# Designing a minibinder for adhesin protein E

The target is adhesin protein E (PE) from Canicola haemoglobinophilus.

Target sequence: MKKLGLIFSAILLSACAQQTTNDLKLSPPDIIKSGLIPLYQNSQEYIDTNSVQVDKSNKRLVHLDVVTNLSTAAFVYKEQPDTYAKSLRKHKTLNCENYILIHNQQTFYSEFWGEGLSTIKQAQPTQPTAIAKHSPLYTVGQVICEKLYRNW

Starting binder sequence: QSYKEEREKLKNNPEFLKEQVEEALSFKEKKSKIMYISILLVILEQSPEDLEDKKDYLREKLKEVQ

Modelled complex:
């Protein structure tokens, strides 16, 4: 006895197992939004200078956002499956004493520049990292921690 | 917050702005000078006030280091 059901089940399982990766390409705007500074040449990662806040309890800590404009749409809105994210905010904490960067939460946004409809916050998997001394982010740290904020 | 106070000084204290540019130019590497001046310029660009003289000053300094 031959059962056609095994063939249909295998086909259905293959169709269900294939998560369509969304290849919807995005074109981030060429004009940089006011308040954002590019971190690297030819990247879509920016420091949001308006997000900078000194921690209320520990004056050696500075909170700031890194904004990433996405090149491929991210379908991360479970309640609105046709909505997609165009950008990502990564919330960081900079320790001005030792230049260790803590990677806190991230949030996807429906518009470029970390704007529009946000997702819930997601933990970043990255462990705290020492900022490389000659990196652009180290210079941002020197400007914020040693020049513009002087009370730690 | 101390950072917000320093941002206000950039807008309304010409001596502080000049001091920050001198600090930026004291960096050894060109990329560090550019980053510092760019941060100063962006802070002024976010203000609704008319700061075009200060912005032009920073743009000229940025051009000189590039």
């Amino acid at each position: 006895m031959k059962k056609l059901g095994l063939i249909f089940s295998a086909i259905l399982l293959s169709a269900c197992a294939q998560q369509t990766t969304n290849d919807l390409k995005l074109s981030p705007p060429d004009i940089i939004k006011s308040g954002l500074i590019p971190l690297y040449q030819n990247s879509q990662e920016y420091i949001d200078t308006n997000s900078v806040q000194v921690d209320k309890s520990n004056k050696r800590l500075v909170h700031l956002d890194v904004v990433t404009n996405l090149s491929t749409a991210a379908f991360v809105y479970k309640e609105q499956p046709d909505t997609y994210a165009k950008s990502l905010r990564k919330h960081k904490t900079l320790n001005c004493e030792n230049y260790i960067l803590i990677h806190n939460q991230q949030t996807f946004y429906s518009e470029f520049w970390g704007e529009g409809l946000s997702t819930i916050k997601q933990a970043q998997p990255t462990q705290p990292t020492a900022i490389a001394k000659h990196s652009p982010l180290y210079t941002v740290g020197q400007v914020i921690c040693e020049k513009l904020y002087r009370n730690w | 917050q101390s950072y917000k106070e320093e941002r206000e000084k950039l807008k309304n204290n010409p001596e502080f702005l000049k001091e920050q540019v001198e600090e930026a130019l004291s960096f050894k590497e060109k990329k560090s000078k550019i980053m510092y001046i760019s941060i100063l310029l962006v802070i002024l660009e976010q203000s609704p006030e008319d700061l075009e003289d200060k912005k032009d000053y920073l743009r000229e300094k940025l051009k000189e280091v590039q």

Every structure and outcome described here is a computed prediction, with no binding measurements behind it.

## Helices 1 and 3

Q: What does Q46K do in the binder's helix 3?

A: Computed binding stays about level. Binder Q46 only grazes target T49 and N50, while the lysine rests against N50 in a shifted pose. This edge position seems to accept either long, polar side chain. The starting sequence remains the working design.

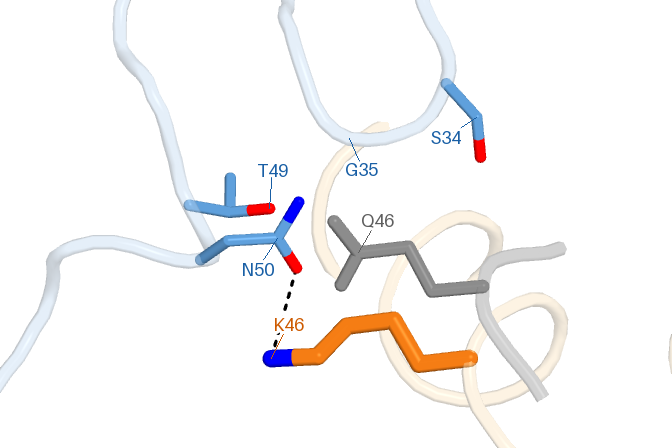
Q46K near target S34, G35, T49 and N50, with the old side chain gray, the new one orange and target residues blue. Here and below, any dashes link polar atoms that lie close in one sampled model; the text goes by what most predictions agree on, which may be fewer bonds.

Q: How does Y3D, early in helix 1, fare?

A: It is expected to bind about as well as the working design, and is not kept. The tyrosine lies against target L148, whereas the aspartate meets target P136 as the pose shifts. Binder S2 also reaches target Q41, and binder K28 gains a backbone hydrogen bond with target S34. These additions may offset the lost ring.

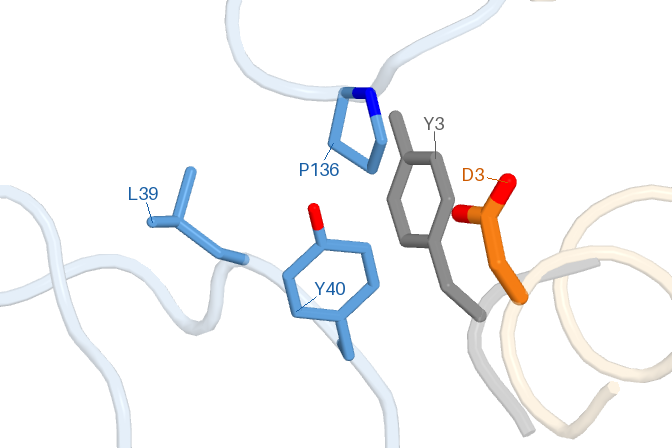
Y3D with target L39, Y40 and P136, the old binder laid onto the new pose.

Q: What happens with E6I/M35Y/V42Y, spanning helices 1 and 3?

A: Computed binding goes down, and the variant is dropped. In the working design, binder E6 touches target L148, M35 nestles among target I37, T139 and V140, and V42 sits against target G35 and T49. The variant has no reliable placement, so its contacts are unknown. The added rings could crowd helix 3, but no single edit can be blamed.

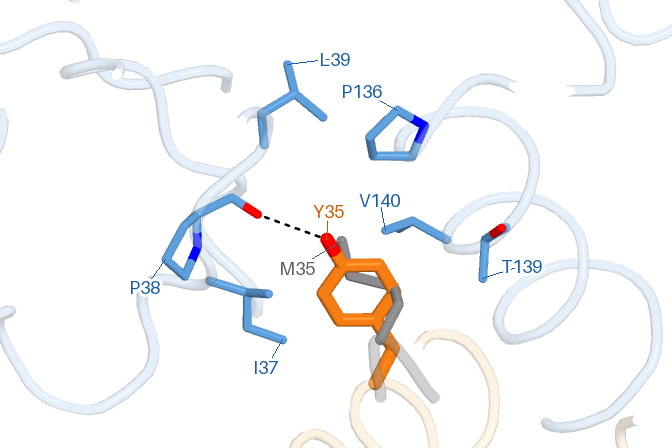
M35Y beside target I37, P38, L39, P136, T139 and V140.

Q: What about Y3I, a branched hydrocarbon in place of the ring?

A: Predicted binding is essentially unchanged, and Y3 stays. Like the aspartate, the isoleucine trades target L148 for P136 in a shifted pose, and binder K28 again gains a backbone hydrogen bond with target S34. Such different side chains giving the same result suggests that position 3 matters little at this stage.

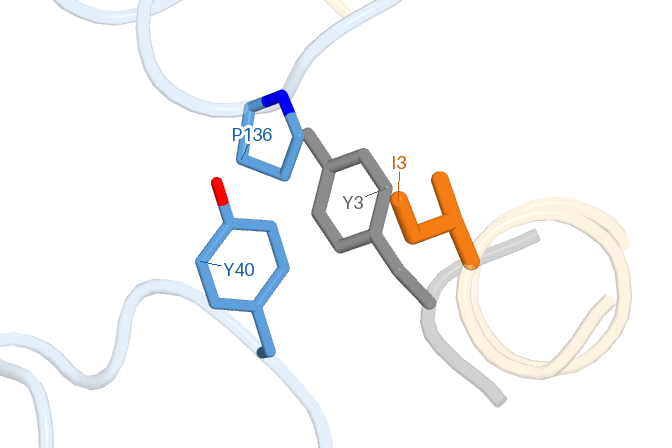
Y3I with target Y40 and P136, the old binder laid onto the new pose.

## The loop and the face of helix 3

Q: What is the effect of E6M/F27S/Y36D?

A: The combination is predicted to impair binding and is set aside. It alters binder E6, beside target L148, and F27, which brushes target T139 and Q142 from the loop before helix 3. It also removes the binder's Y36 ring from target V143 and K147. A short, charged aspartate would cover that surface poorly, though the uncertain pose and accompanying edits leave this an inference.

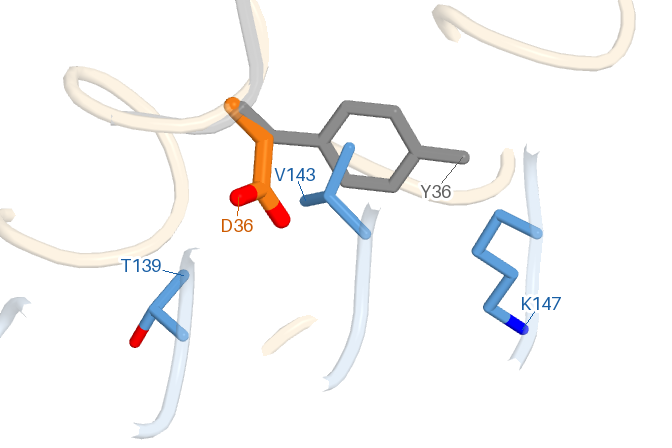
Y36D with target T139, V143 and K147, the variant laid onto the earlier design's pose.

Q: How does Y3D/F27L/K31F compare with the working design?

A: It is expected to be a weaker binder, with no dependable pose, and is not adopted. Before the edits, binder Y3 rests on target L148, F27 skims target T139 and Q142, and K31 just reaches target H134. Y3D alone is neutral, which points toward F27L, K31F or the combination.

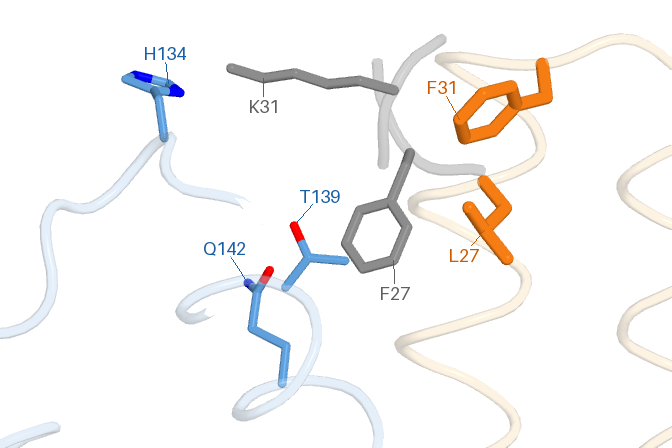
K31F and F27L near target H134, T139 and Q142, the variant laid onto the earlier design's pose.

Q: What does M35K do by itself in helix 3?

A: Computed binding falls, so the methionine stays. Binder M35 fills a largely nonpolar patch formed by target I37, T139 and V140. Lysine is similarly long and flexible, but burying its charge there would probably be costly. The variant cannot be placed with confidence.

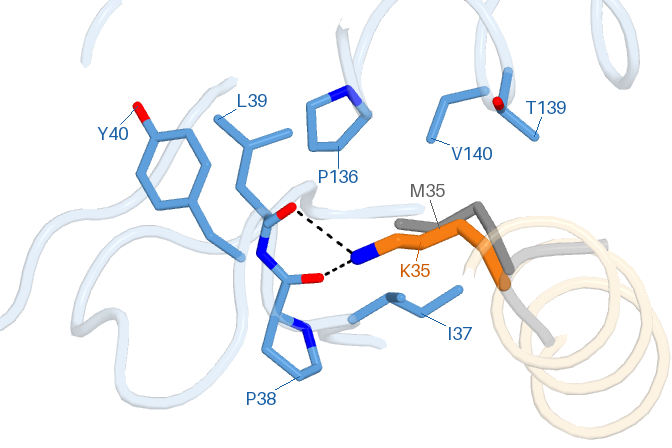
M35K among target I37, P38, L39, Y40, P136, T139 and V140.

Q: Where does R7D/I39M/E45R lead?

A: Computed binding goes down, and the working design stands. Binder R7 has no lasting target contact and E45 only grazes target S34, but I39 presses on target V140 and V143. Losing isoleucine's fit against these valines is a plausible cause. The charge reversals may also matter, and the pose is too uncertain to tell.

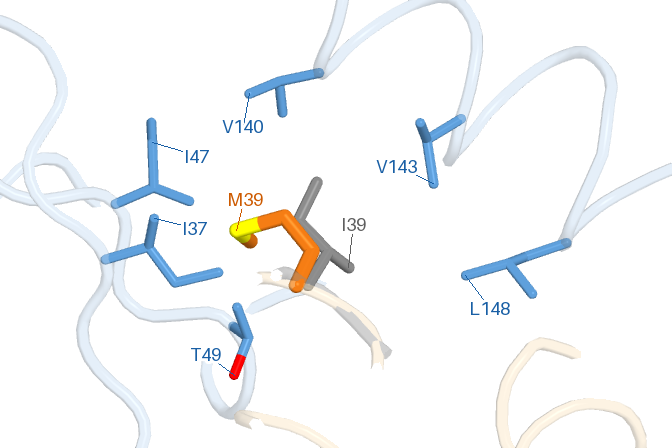
I39M with target I37, I47, T49, V140, V143 and L148, the variant laid onto the earlier design's pose.

Q: What follows from E29P in the binder's loop?

A: This edit is predicted to impair binding and is discarded. Binder E29 makes no steady contact with the target, and the variant finds no convincing pose, so contacts do not explain the result. Proline restricts the backbone and might disturb the approach to helix 3.

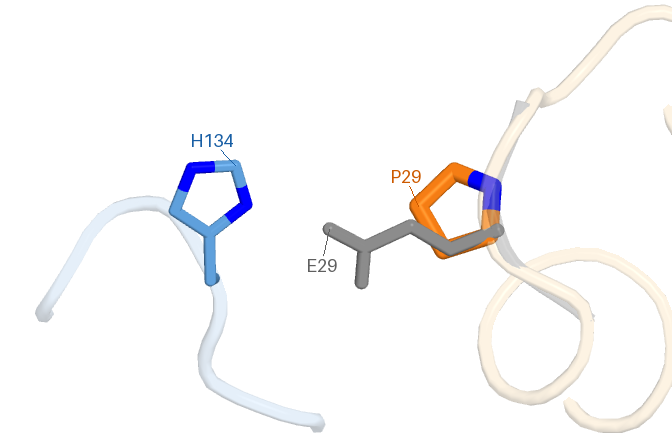
E29P near target H134, the variant laid onto the earlier design's pose.

Q: And what of F27L/E29S/Y36T?

A: A weaker binder is expected, and the edits are not retained. Binder E29 has no regular partner to lose, but the variant removes the F27 ring near target T139 and Q142 and the Y36 ring on target V143 and K147. Smaller side chains may leave this target helix poorly covered, although there is no trustworthy pose to confirm it.

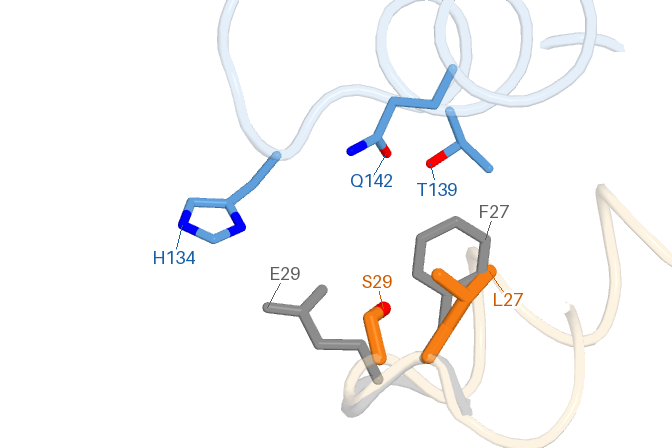
F27L and E29S near target H134, T139 and Q142, the variant laid onto the earlier design's pose.

## Helices 2 and 3

Q: What does F16L do in helix 2?

A: Computed binding hardly moves, and F16 stays. Neither the phenylalanine nor the leucine holds a steady target contact, so exchanging these hydrophobic side chains appears to cost little here.

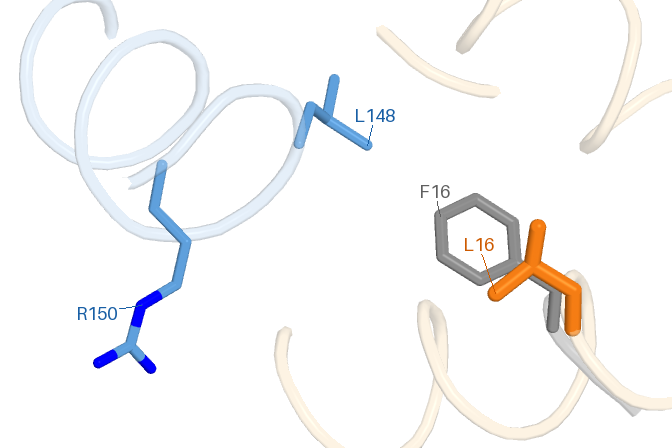
F16L near target L148 and R150.

Q: How does V42Q in helix 3 fare?

A: Computed binding goes up sharply, and this variant becomes the working design. The valine sits against target G35 and T49. The glutamine lies against target G35 and I37 and forms a hydrogen bond to the G35 backbone. Glycine leaves its backbone accessible, which suits a long side chain with an amide tip.

Elsewhere, binder R7 gains a hydrogen bond to the backbone of target T49, and binder F16 and Q20 settle against target L148. The new anchor may help seat the whole binder.

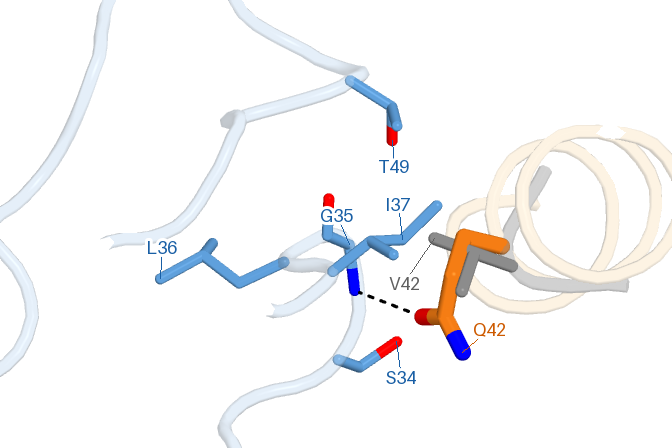
V42Q with target S34, G35, L36, I37 and T49.

Q: What happens when F27Y/K31P/M35F is added to the working design?

A: Computed binding drops steeply, and the variant is rejected. The pose shifts, and binder position 27 moves from target Q142 to T139. Binder P31 meets target P136, where K31 had no steady contact. The ring at binder position 35 keeps target I37 and V140, loses T139, and reaches I47, T49 and V143.

Binder I39 picks up target T49 and L148, and binder Y3 exchanges target V52 for N151. However, binder E6 leaves target L148 and R7 loses its hydrogen bond to target T49. The new contacts seem to come at the expense of helix 1's seating.

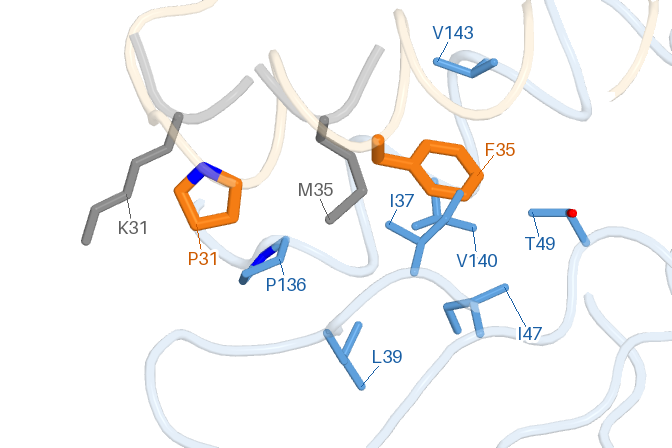
M35F and K31P with target I37, L39, I47, T49, P136, V140 and V143.

Q: What does M35F do alone?

A: It is expected to be a much weaker binder, so M35 stays. The methionine's fit against target I37, T139 and V140 gives way to an unresolved pose. This edit alone could therefore account for the previous loss. Together with M35K, it suggests that the site needs a side chain that is both nonpolar and slender.

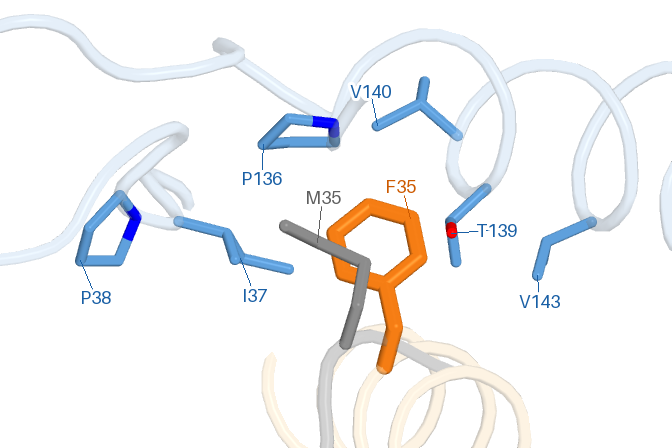
M35F beside target I37, P38, P136, T139, V140 and V143.

## Helix 1, helix 2 and the loop

Q: What is the effect of E6Y in helix 1?

A: It is predicted to impair binding severely and is not kept. Binder E6 rests against target L148, while the tyrosine has no steady target contact and the binder adopts a different pose. A ring might seem a good partner for leucine, but it may be too bulky for this arrangement.

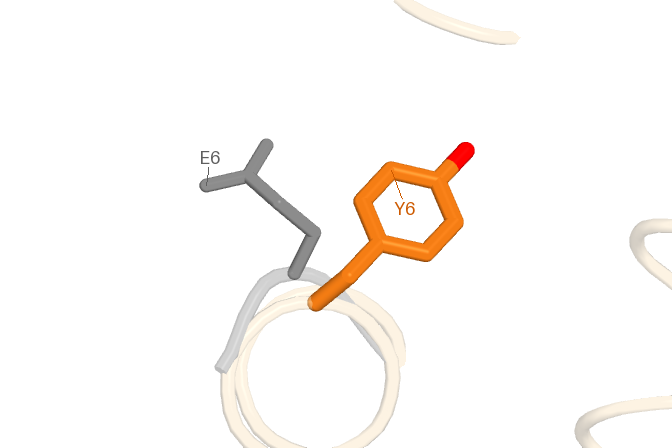
E6Y, the old binder laid onto the new pose, with no target residue close enough to draw.

Q: How does E23D/F27L/Y36E turn out?

A: Computed binding goes far down, leaving the working design in place. There, binder E23 forms a salt bridge with target K147, F27 lies against target Q142, and Y36 covers target V143 and K147. Aspartate may be too short for the bridge, and both rings are gone. With no credible pose, these possible costs cannot be separated.

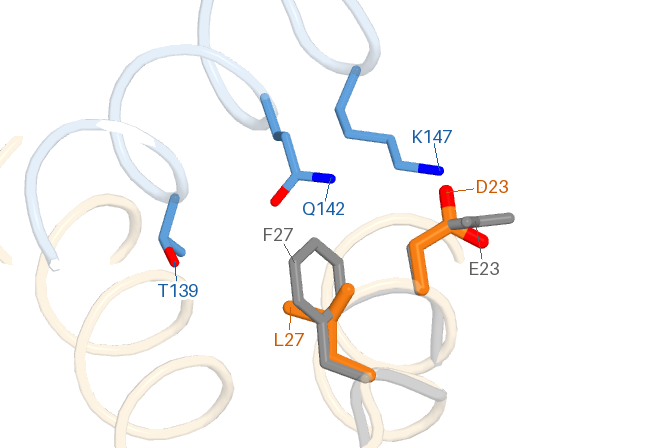
F27L and E23D with target T139, Q142 and K147, the variant laid onto the earlier design's pose.

Q: What does S2K/Y3Q/Q42V do?

A: A far weaker binder is expected, and it is not carried forward. In a different pose, binder position 2 moves from target Y149 to Q41, and position 3 leaves target V52, L148 and Y149 for Y40 and P136. The restored valine lies on target T139, V143 and K147, without the hydrogen bond to target G35. Undoing V42Q probably contributes heavily, though the other edits may share the blame.

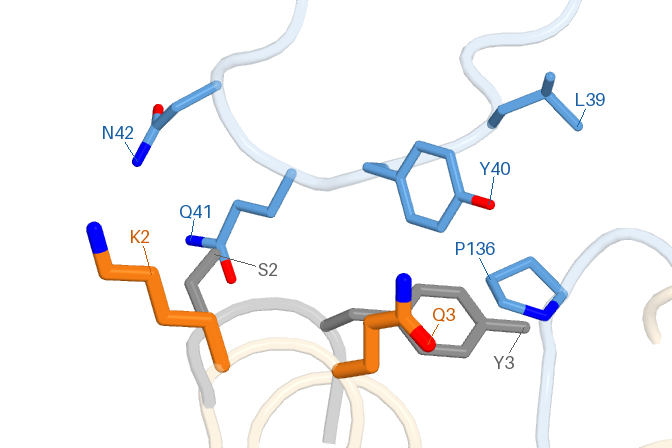
Y3Q and S2K with target L39, Y40, Q41, N42 and P136, the old binder laid onto the new pose.

Q: What comes of K4E/F27Y/S32A?

A: It is predicted to improve binding and becomes the working design. Binder position 4 has no steady target contact before or after. Binder Y27 keeps its ring against target Q142 and adds a hydrogen bond, as its hydroxyl allows. Binder A32 gives up the serine's hydrogen bond to target T139 and only brushes it, though alanine generally favors a helix. The bond to Q142 may help, but these edits are not tested singly, and F27Y also appears in a losing variant alongside M35F.

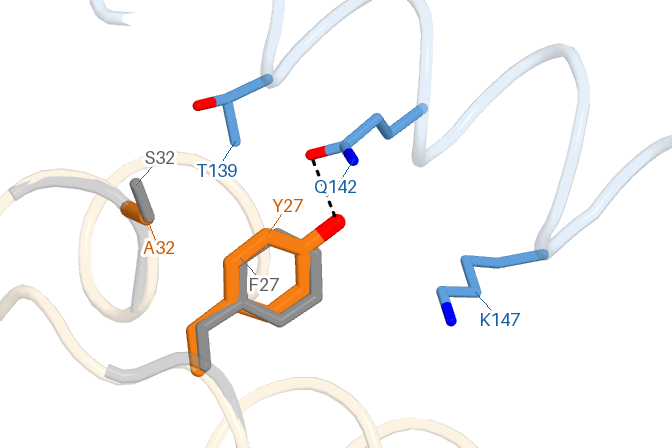
F27Y and S32A with target T139, Q142 and K147.

## What the target wants

The best design carries K4E/F27Y/S32A/V42Q. It is predicted to bind far more strongly than the starting design, with a confidently modelled interface.

Final binder sequence: QSYEEEREKLKNNPEFLKEQVEEALSYKEKKAKIMYISILLQILEQSPEDLEDKKDYLREKLKEVQ

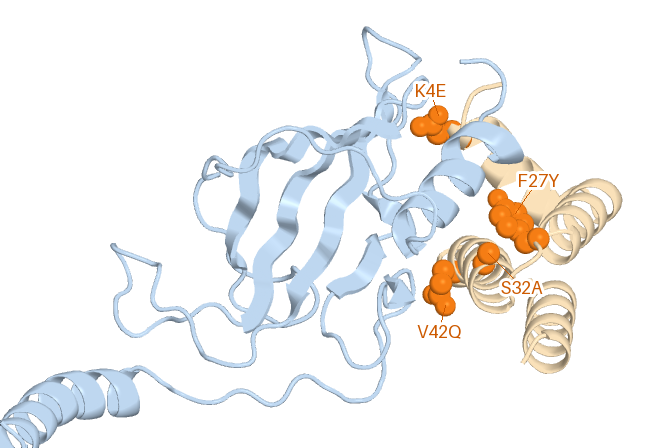
The final complex, with the target pale blue, the binder pale orange and side chains that differ from the start as orange spheres.

The predictions favor a nonpolar center on binder helix 3: slender M35 against target I37, T139 and V140, I39 against target I37, V140 and V143, and the Y36 ring over target V143 and K147. Of these, only position 35 is tested alone.

Around that center, they favor polar side chains with enough reach. Binder Q42, bonded to the target G35 backbone, has the clearest support. In the final model, binder E23 pairs with target K147, Y27 bonds to target Q142, and Q46 bonds to target N50. Binder Y3, E6 and F16 gather around target L148.

The predictions disfavor lysine or phenylalanine at binder position 35, tyrosine at 6 and proline at 29. Less certainly, since the evidence comes from combined edits, they argue against removing the rings at 27 and 36.